# Changing a minibinder against ClpX

Our target is ClpX, the ATP-binding subunit of the ATP-dependent Clp protease, from Pseudomonadota.

Target sequence: MDLEFRDEALDAIAKKAMARKTGARGLRSIVEAALLDTMYDLPSMEDVEKVVIDESVIDGQSKPLLIYGKPEAQQASGE

Starting minibinder: SNPKPVRMMKAIRRRFGIKSAQDFVVMFPEAEKHPAEAVRIFRELAEEFKNYPDEAQLLKDMAGDYAAELQ

Structure prediction before any mutation:
């Protein structure tokens, strides 16, 4: 499973970190807050191939984009 | 091209050898395991960005955080 921060998300993260003036702790807090809900669910989401973070996630307006791999073993008929 | 804050973040990612797998999530555990190396990286980056005061200051603050762990 891959994680990608888009350039706009990187810009938002850096600007927030510079405004808070708390160094590594501030940067870590911003990254972790953006991922909190997604990281809670990821262990149970075996089909997720990639998680994409954009600016709206950093601003708290959206959830990360989840990109799924092909669900071969489940056949959907087991639903 | 990339804005200054984006260039800083990409330089951090490059210096820690971060691939796309977990991106910055991996950087923090690595820096905590090797705080002397993290201090050196962030100080070198702060010099690289010396013409961009806000970016350089963040990088210096990050170096200072890991230097405090070394005592």
């Amino acid at each position: 499973m891959d994680l990608e921060f888009r350039d706009e998300a990187l810009d938002a993260i850096a600007k927030k970190a510079m405004a808070r003036k708390t160094g590594a702790r501030g940067l870590r807090s911003i990254v972790e807050a953006a991922l909190l809900d997604t990281m809670y669910d990821l262990p149970s989401m075996e089909d997720v191939e990639k998680v994409v973070i954009d600016e709206s996630v950093i601003d708290g307006q959206s959830k990360p984009l989840l990109i799924y791999g092909k669900p071969e073993a489940q056949q959907a008929s087991g639903e | 091209s990339n804005p200054k804050p984006v260039r800083m973040m990409k330089a951090i990612r490059r210096r820690f050898g971060i691939k796309s797998a977990q991106d910055f999530v991996v950087m923090f555990p690595e820096a905590e395991k090797h705080p002397a190396e993290a201090v050196r990286i962030f100080r070198e980056l702060a010099e690289e960005f010396k013409n961009y005061p806000d970016e350089a200051q963040l990088l210096k603050d990050m170096a200072g955080d890991y230097a405090a762990e070394l005592q």

Every structure and outcome here is computed rather than measured, with each change's effect inferred from how a prediction model rates the interface.

## Met27→Tyr

We begin with Met27→Tyr, in the binder's second helix, where the methionine only grazes the target's Leu27. The predicted effect is negative, so the starting sequence remains our working design. Tyrosine brushes the target's Arg28 instead, and binder Leu58 loses touch with target Gly23. Perhaps the ring disturbs the fit while adding little of its own.

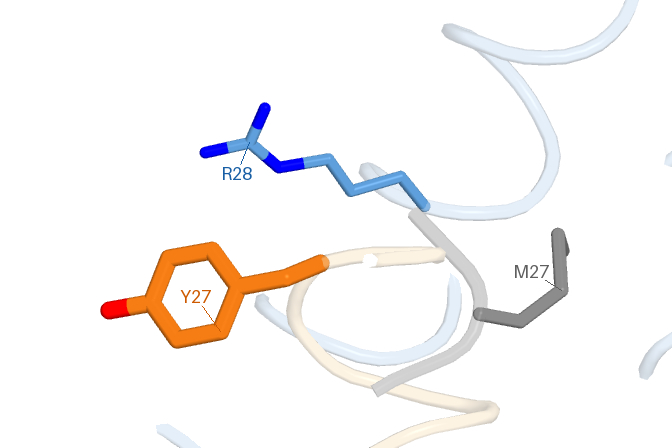
Met27→Tyr near target Arg28, with the old side chain in gray, the new one in orange and target residues in blue. Here and below, any dashes link polar atoms that lie close in one sampled model; the description keeps to bonds found in a majority of the models.

## Phe24→Trp + Glu69→Leu

Next comes Phe24→Trp + Glu69→Leu. Phe24, in helix 2, rests on the target's Leu10, while Glu69, in helix 4, has no lasting contact. The pair brings a predicted gain, and we keep both changes.

Tryptophan reaches the target's Phe5 as well as Leu10. Binder Ala21 and Val25 settle against target Leu3 and Glu32, respectively, though binder Lys10 leaves target Leu10. The larger ring plausibly covers more hydrophobic surface, but this trial cannot divide the credit.

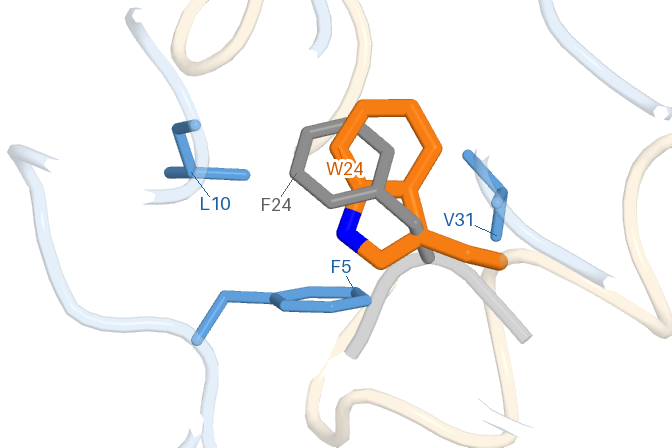
Phe24→Trp with target Phe5, Leu10 and Val31.

## Asn2→Arg

Asn2→Arg alters a loop residue with no stable partner on the target. The prediction is essentially unchanged, and we keep asparagine. Arginine finds no partner either, which probably explains the indifference.

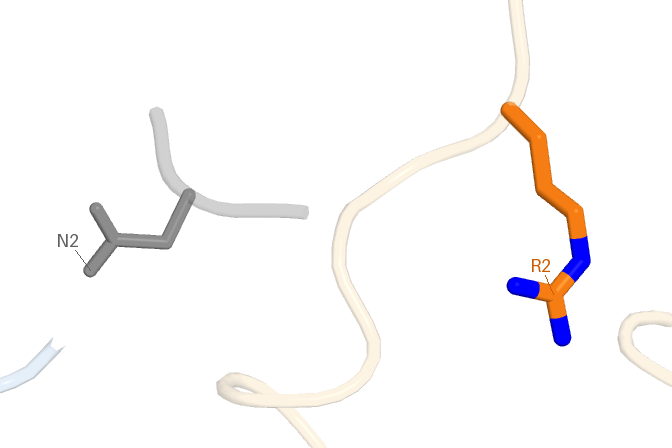
Asn2→Arg, with no target residue near enough to show.

## Asp65→Ile + Tyr66→Val

Now take Asp65→Ile + Tyr66→Val in helix 4. Both original residues lie against the target's Ala24, and Asp65 hydrogen-bonds to its backbone. The predicted loss is large, and we keep neither change. The model can no longer place the binder reliably. Isoleucine's side chain cannot hydrogen-bond, valine is much smaller than tyrosine, and both are β-branched, which helices tend to disfavor. Any of these could contribute.

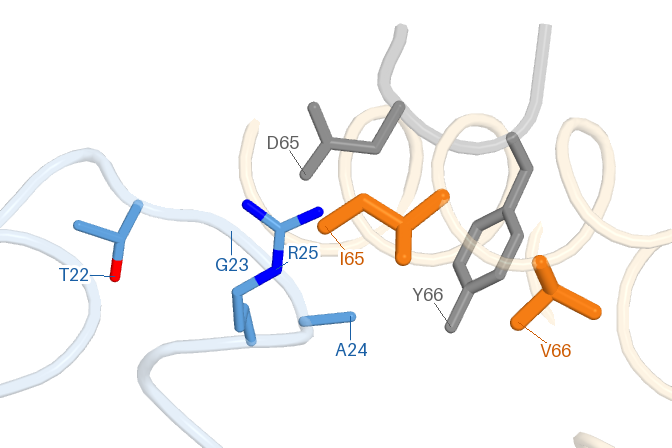
Asp65→Ile + Tyr66→Val beside target Thr22, Gly23, Ala24 and Arg25.

## Asp54→Glu

In the same helix, Asp54→Glu lengthens a side chain that just skims the target's Met18. The predicted effect is neutral, so aspartate stays. Glutamate has the same charge and the same faint contact, suggesting that the extra reach buys nothing.

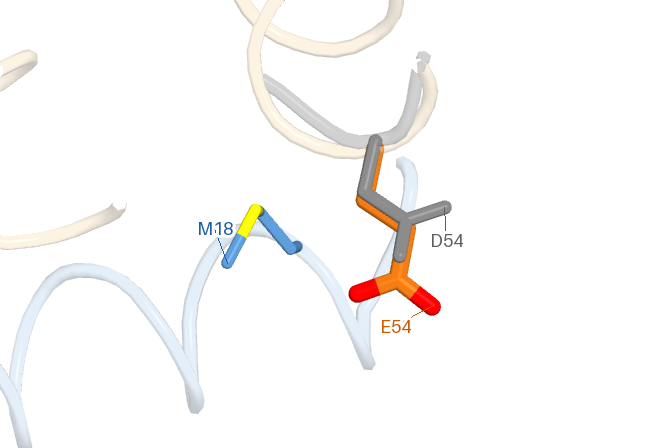
Asp54→Glu near target Met18.

## Arg13→Glu

Arg13→Glu reverses a charge in helix 1, at a residue in marginal contact with the target's Leu10. This variant outperforms the working design in silico and replaces it. Glutamate is just as peripheral, but binder Lys10 regains its packing against target Leu10. Lys10 is about one helical turn away, so replacing repulsion with attraction may help position it.

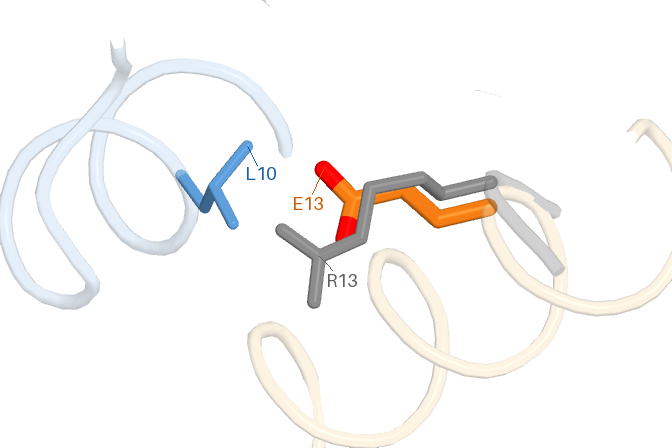
Arg13→Glu near target Leu10.

## Gln22→Tyr + Met62→Gln

Consider Gln22→Tyr + Met62→Gln. In helix 2, Gln22 leans on the target's Leu3 and hydrogen-bonds to its backbone. In helix 4, Met62 covers target Gly23, Ala24 and Leu27. The variant comes out about level in silico, and the working design stands.

Tyrosine only brushes target Leu3 and Met39, and the new glutamine retains just Leu27. Binder Asp65 loses its hydrogen bond, while Trp24 picks up target Val31. The contacts don't readily explain why so much can go at no evident cost.

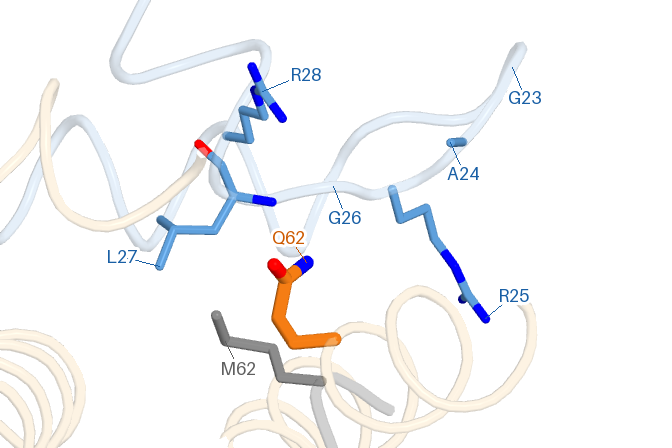
Met62→Gln beside the target stretch from Gly23 to Arg28.

## Ser20→Lys + Asp65→Glu

Ser20→Lys + Asp65→Glu changes a loop serine that grazes the target's Leu3, along with the aspartate bonded to the backbone of target Ala24. The predicted effect is strongly negative, and we discard the pair. No dependable arrangement of the complex emerges. As with isoleucine, position 65 may be missing aspartate's short, polar shape, but neither trial changes it alone.

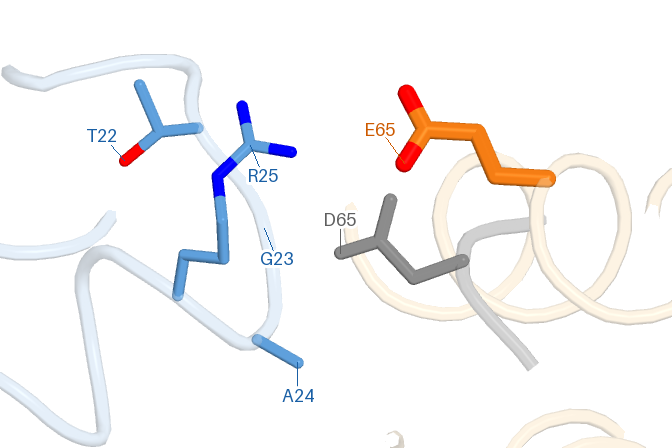
Asp65→Glu, overlaid on the earlier design's pose, with target Thr22, Gly23, Ala24 and Arg25.

## Val25→Leu

Back in helix 2, Val25→Leu enlarges a residue that sits against the target's Glu32. We get a predicted gain, and leucine joins the working design. It keeps that contact and extends to target Leu35 and Met39. Binder Trp24 gains target Val31, while binder Ala21 gives up Leu35. The likely benefit is better reach along the hydrophobic face of this target helix.

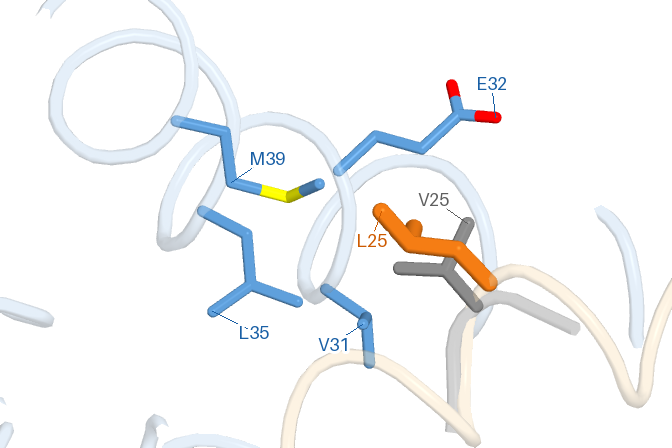
Val25→Leu with target Val31, Glu32, Leu35 and Met39.

## Asn2→His + Phe28→Glu

In Asn2→His + Phe28→Glu, the loop asparagine now lightly touches the target's Asp7, and Phe28, in helix 2, lies across target Leu27 and Arg28. The pair underperforms badly in silico and is dropped.

Histidine hydrogen-bonds to Asp7. Glutamate forms a salt bridge with Arg28 but loses Leu27, and the bridge from binder Glu32 to Arg28 disappears. Binder Lys10 also slips off target Leu10. We may be sacrificing hydrophobic packing merely to swap salt bridges, though histidine could share the blame.

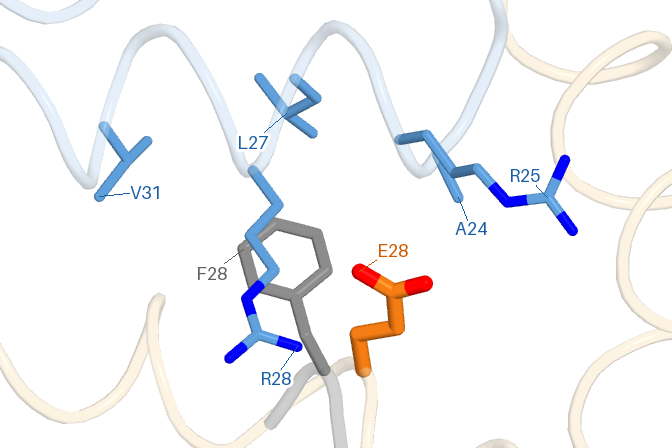
Phe28→Glu among target residues including Leu27, Arg28 and Val31.

## Glu32→Lys

What about Glu32→Lys, at the binder's helix 2 residue that pairs with target Arg28? The result is a predicted loss, so glutamate stays. Lysine makes no lasting contact, although binder Leu25 adds target Val31. The probable cost is the missing salt bridge, perhaps compounded by a positive charge near the arginine.

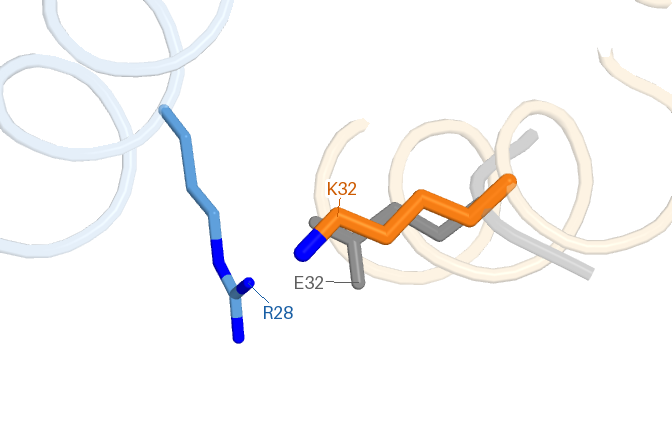
Glu32→Lys near target Arg28.

## Glu55→Met

Glu55→Met replaces a helix 4 residue resting on the target's Met18. It underperforms in silico, and we leave it behind. Methionine still meets Met18, and binder Val6 gains packing with target Leu10 and a backbone hydrogen bond to target Asp11. These contacts don't account for the loss.

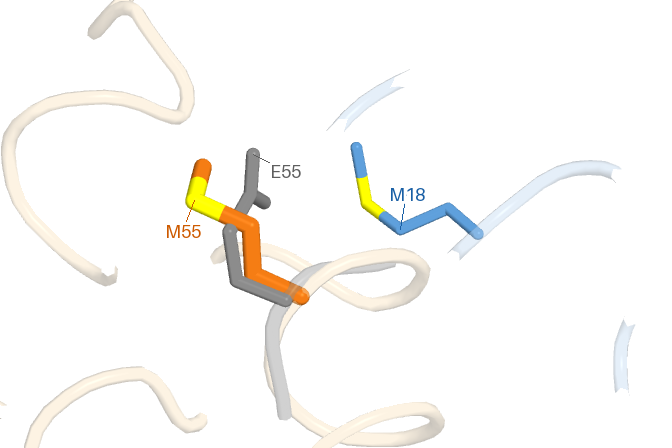
Glu55→Met beside target Met18.

## Leu58→Phe

One turn along, Leu58→Phe changes a residue nestled against the target's Ala17, Met18 and Gly23. Here the predicted effect is negative, and we retain leucine. The ring keeps those partners and reaches target Leu27, but binder Met9 loses its own contact there. The added bulk seems to compete with a neighbor for space.

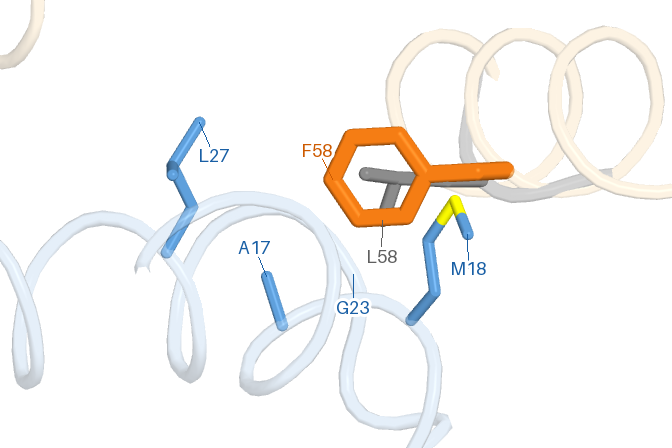
Leu58→Phe with target Ala17, Met18, Gly23 and Leu27.

## Val39→Lys

Val39→Lys takes us to helix 3, where valine has no persistent contact with the target. A predicted loss follows, and valine stays. Lysine doesn't engage the target either, so the interface offers no explanation. A charge here might disturb the binder's own packing.

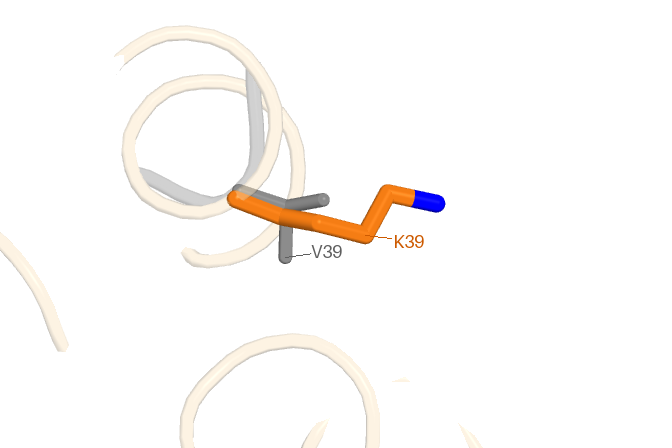
Val39→Lys, with no target residue within drawing range.

## Phe28→Asp

With Phe28→Asp, we return to the binder ring that covers target Leu27 and Arg28. The variant underperforms in silico and is set aside. Like glutamate, aspartate bridges to Arg28, while the Leu27 contact and binder Glu32's salt bridge vanish. This change comes alone, so it is firmer evidence that the position prefers a hydrophobic ring to an acid.

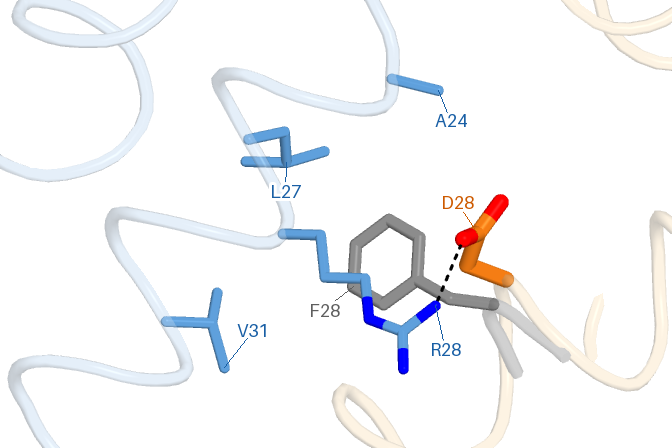
Phe28→Asp with target Ala24, Leu27, Arg28 and Val31.

## Ala21→Trp

Now Ala21→Trp, in helix 2. Alanine fits against the target strand at Leu3, Glu4 and Phe5, and its backbone hydrogen-bonds to that of Leu3. We see a large predicted loss and keep alanine.

Tryptophan touches target Leu3, Leu35 and Met39, but the backbone bond is gone. Binder Gln22 loses its hold on Leu3, and binder Trp24 comes off Phe5. Despite some new packing by helix 1, the bulky ring appears to pry the binder away from the strand.

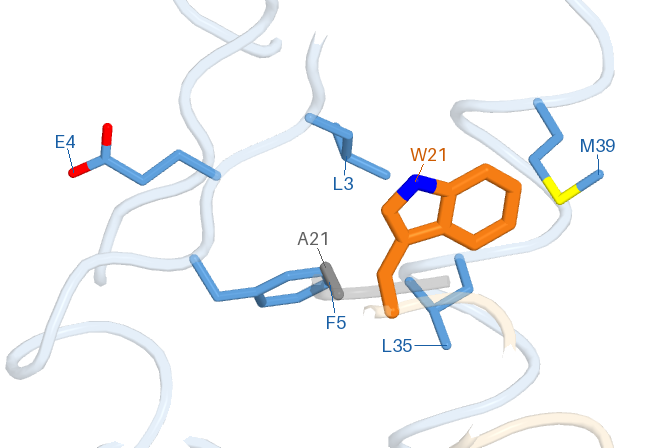
Ala21→Trp with target Leu3, Glu4, Phe5, Leu35 and Met39.

## Met9→Leu

Met9→Leu alters a helix 1 side chain that lies among the target's Leu10, Ile13, Ala14 and Leu27. Its predicted effect is negative, so methionine remains. Leucine meets the same residues, and binder Val6 and Met8 add contacts with target Leu10 and Ala14, respectively. The contacts alone don't explain this, but a branched side chain may fit less comfortably than flexible methionine.

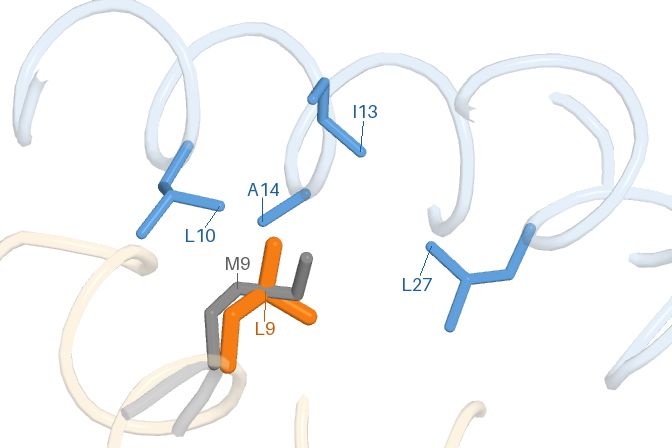
Met9→Leu among target Leu10, Ile13, Ala14 and Leu27.

## Ala21→Asp

Ala21→Asp revisits the alanine lying against target Leu3, Glu4 and Phe5. It underperforms by a wide margin in silico, and we don't carry it forward.

Aspartate preserves alanine's contacts and adds a hydrogen bond to the backbone of Phe5. Binder Ser20 gains hydrogen bonds to target Asp2 and Leu3, and binder Phe28 reaches target Val31. None of that suggests a loss. Possibly it is costly to bury a charge near the target's acidic Asp2 and Glu4. Taken with tryptophan, this points to a site for something small and uncharged.

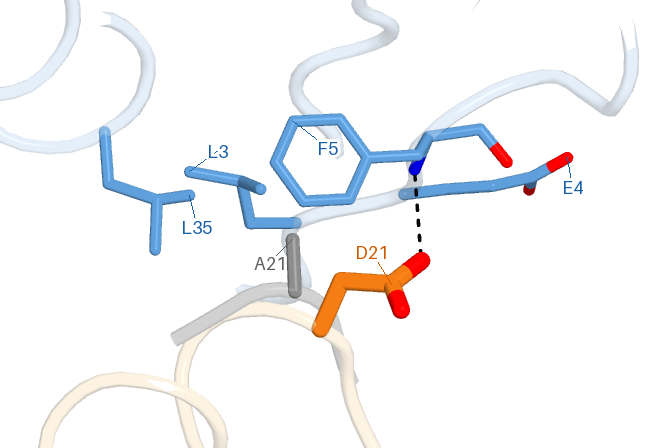
Ala21→Asp with target Leu3, Glu4, Phe5 and Leu35.

## Met9→Val

Met9→Val shortens the side chain that spans target Leu10, Ile13, Ala14 and Leu27. The predicted loss is severe, and methionine stays. Valine holds Leu10 and Ala14 but misses Ile13 and Leu27, even as binder Trp24 and Phe28 pick up target Leu27 and Val31. Since leucine costs less than valine, both reach and shape probably matter.

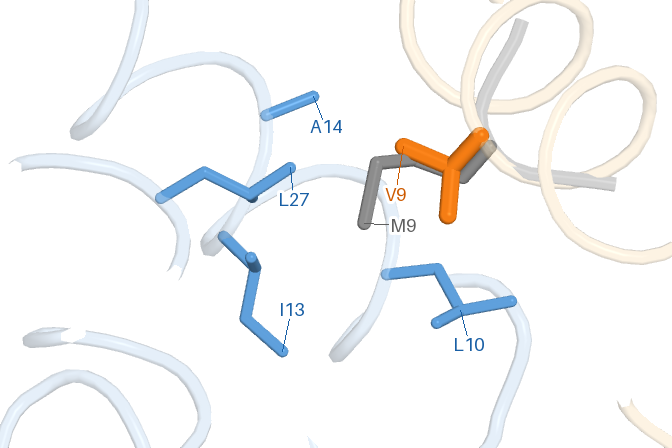
Met9→Val with target Leu10, Ile13, Ala14 and Leu27.

## Arg13→Glu + Phe24→Trp + Val25→Leu + Glu69→Leu

The best design overall carries these four changes, and it far outperforms the starting design in silico.

Final sequence: SNPKPVRMMKAIERRFGIKSAQDWLVMFPEAEKHPAEAVRIFRELAEEFKNYPDEAQLLKDMAGDYAALLQ

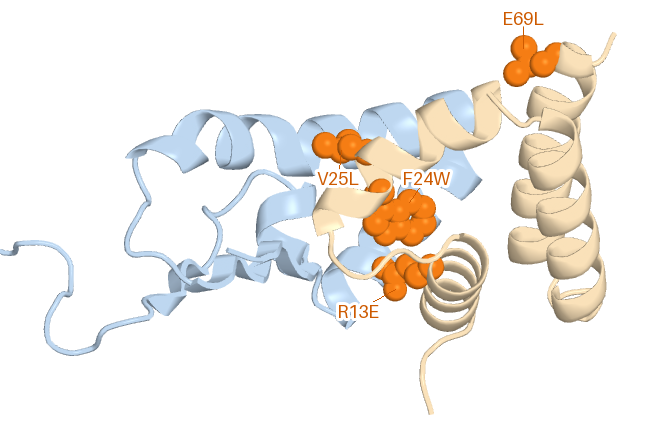
The final complex, with the target in pale blue, the binder in pale orange and the changed side chains as orange spheres.

So what does this target want from a binder? The predictions favor a hydrophobic center with closely matched shapes. Long, flexible Met9 reaches target Leu10, Ile13, Ala14 and Leu27. Aromatic Phe28 covers target Leu27 and Arg28, while Trp24, introduced only alongside Leu69, ends up on target Phe5 and Val31. Leucine does better than valine at binder position 25, and better than phenylalanine at 58.

Around that center, they favor small, uncharged Ala21, whose backbone pairs with the target strand, and an acid at binder position 32 facing target Arg28. Glutamate is preferred to arginine at position 13, near the binder's Lys10, which bridges to target Asp7. Binder Asp65 and Tyr66 look worth preserving against target Ala24, although that evidence comes from paired changes.

The predictions argue against acids at binder positions 21 and 28, bulky rings at 21, 27 and 58, shorter branched residues at 9, lysine at 32 or 39, and methionine at 55. Several of those changes add contacts and still bring a predicted loss, so weigh each new contact against what it displaces and what it buries.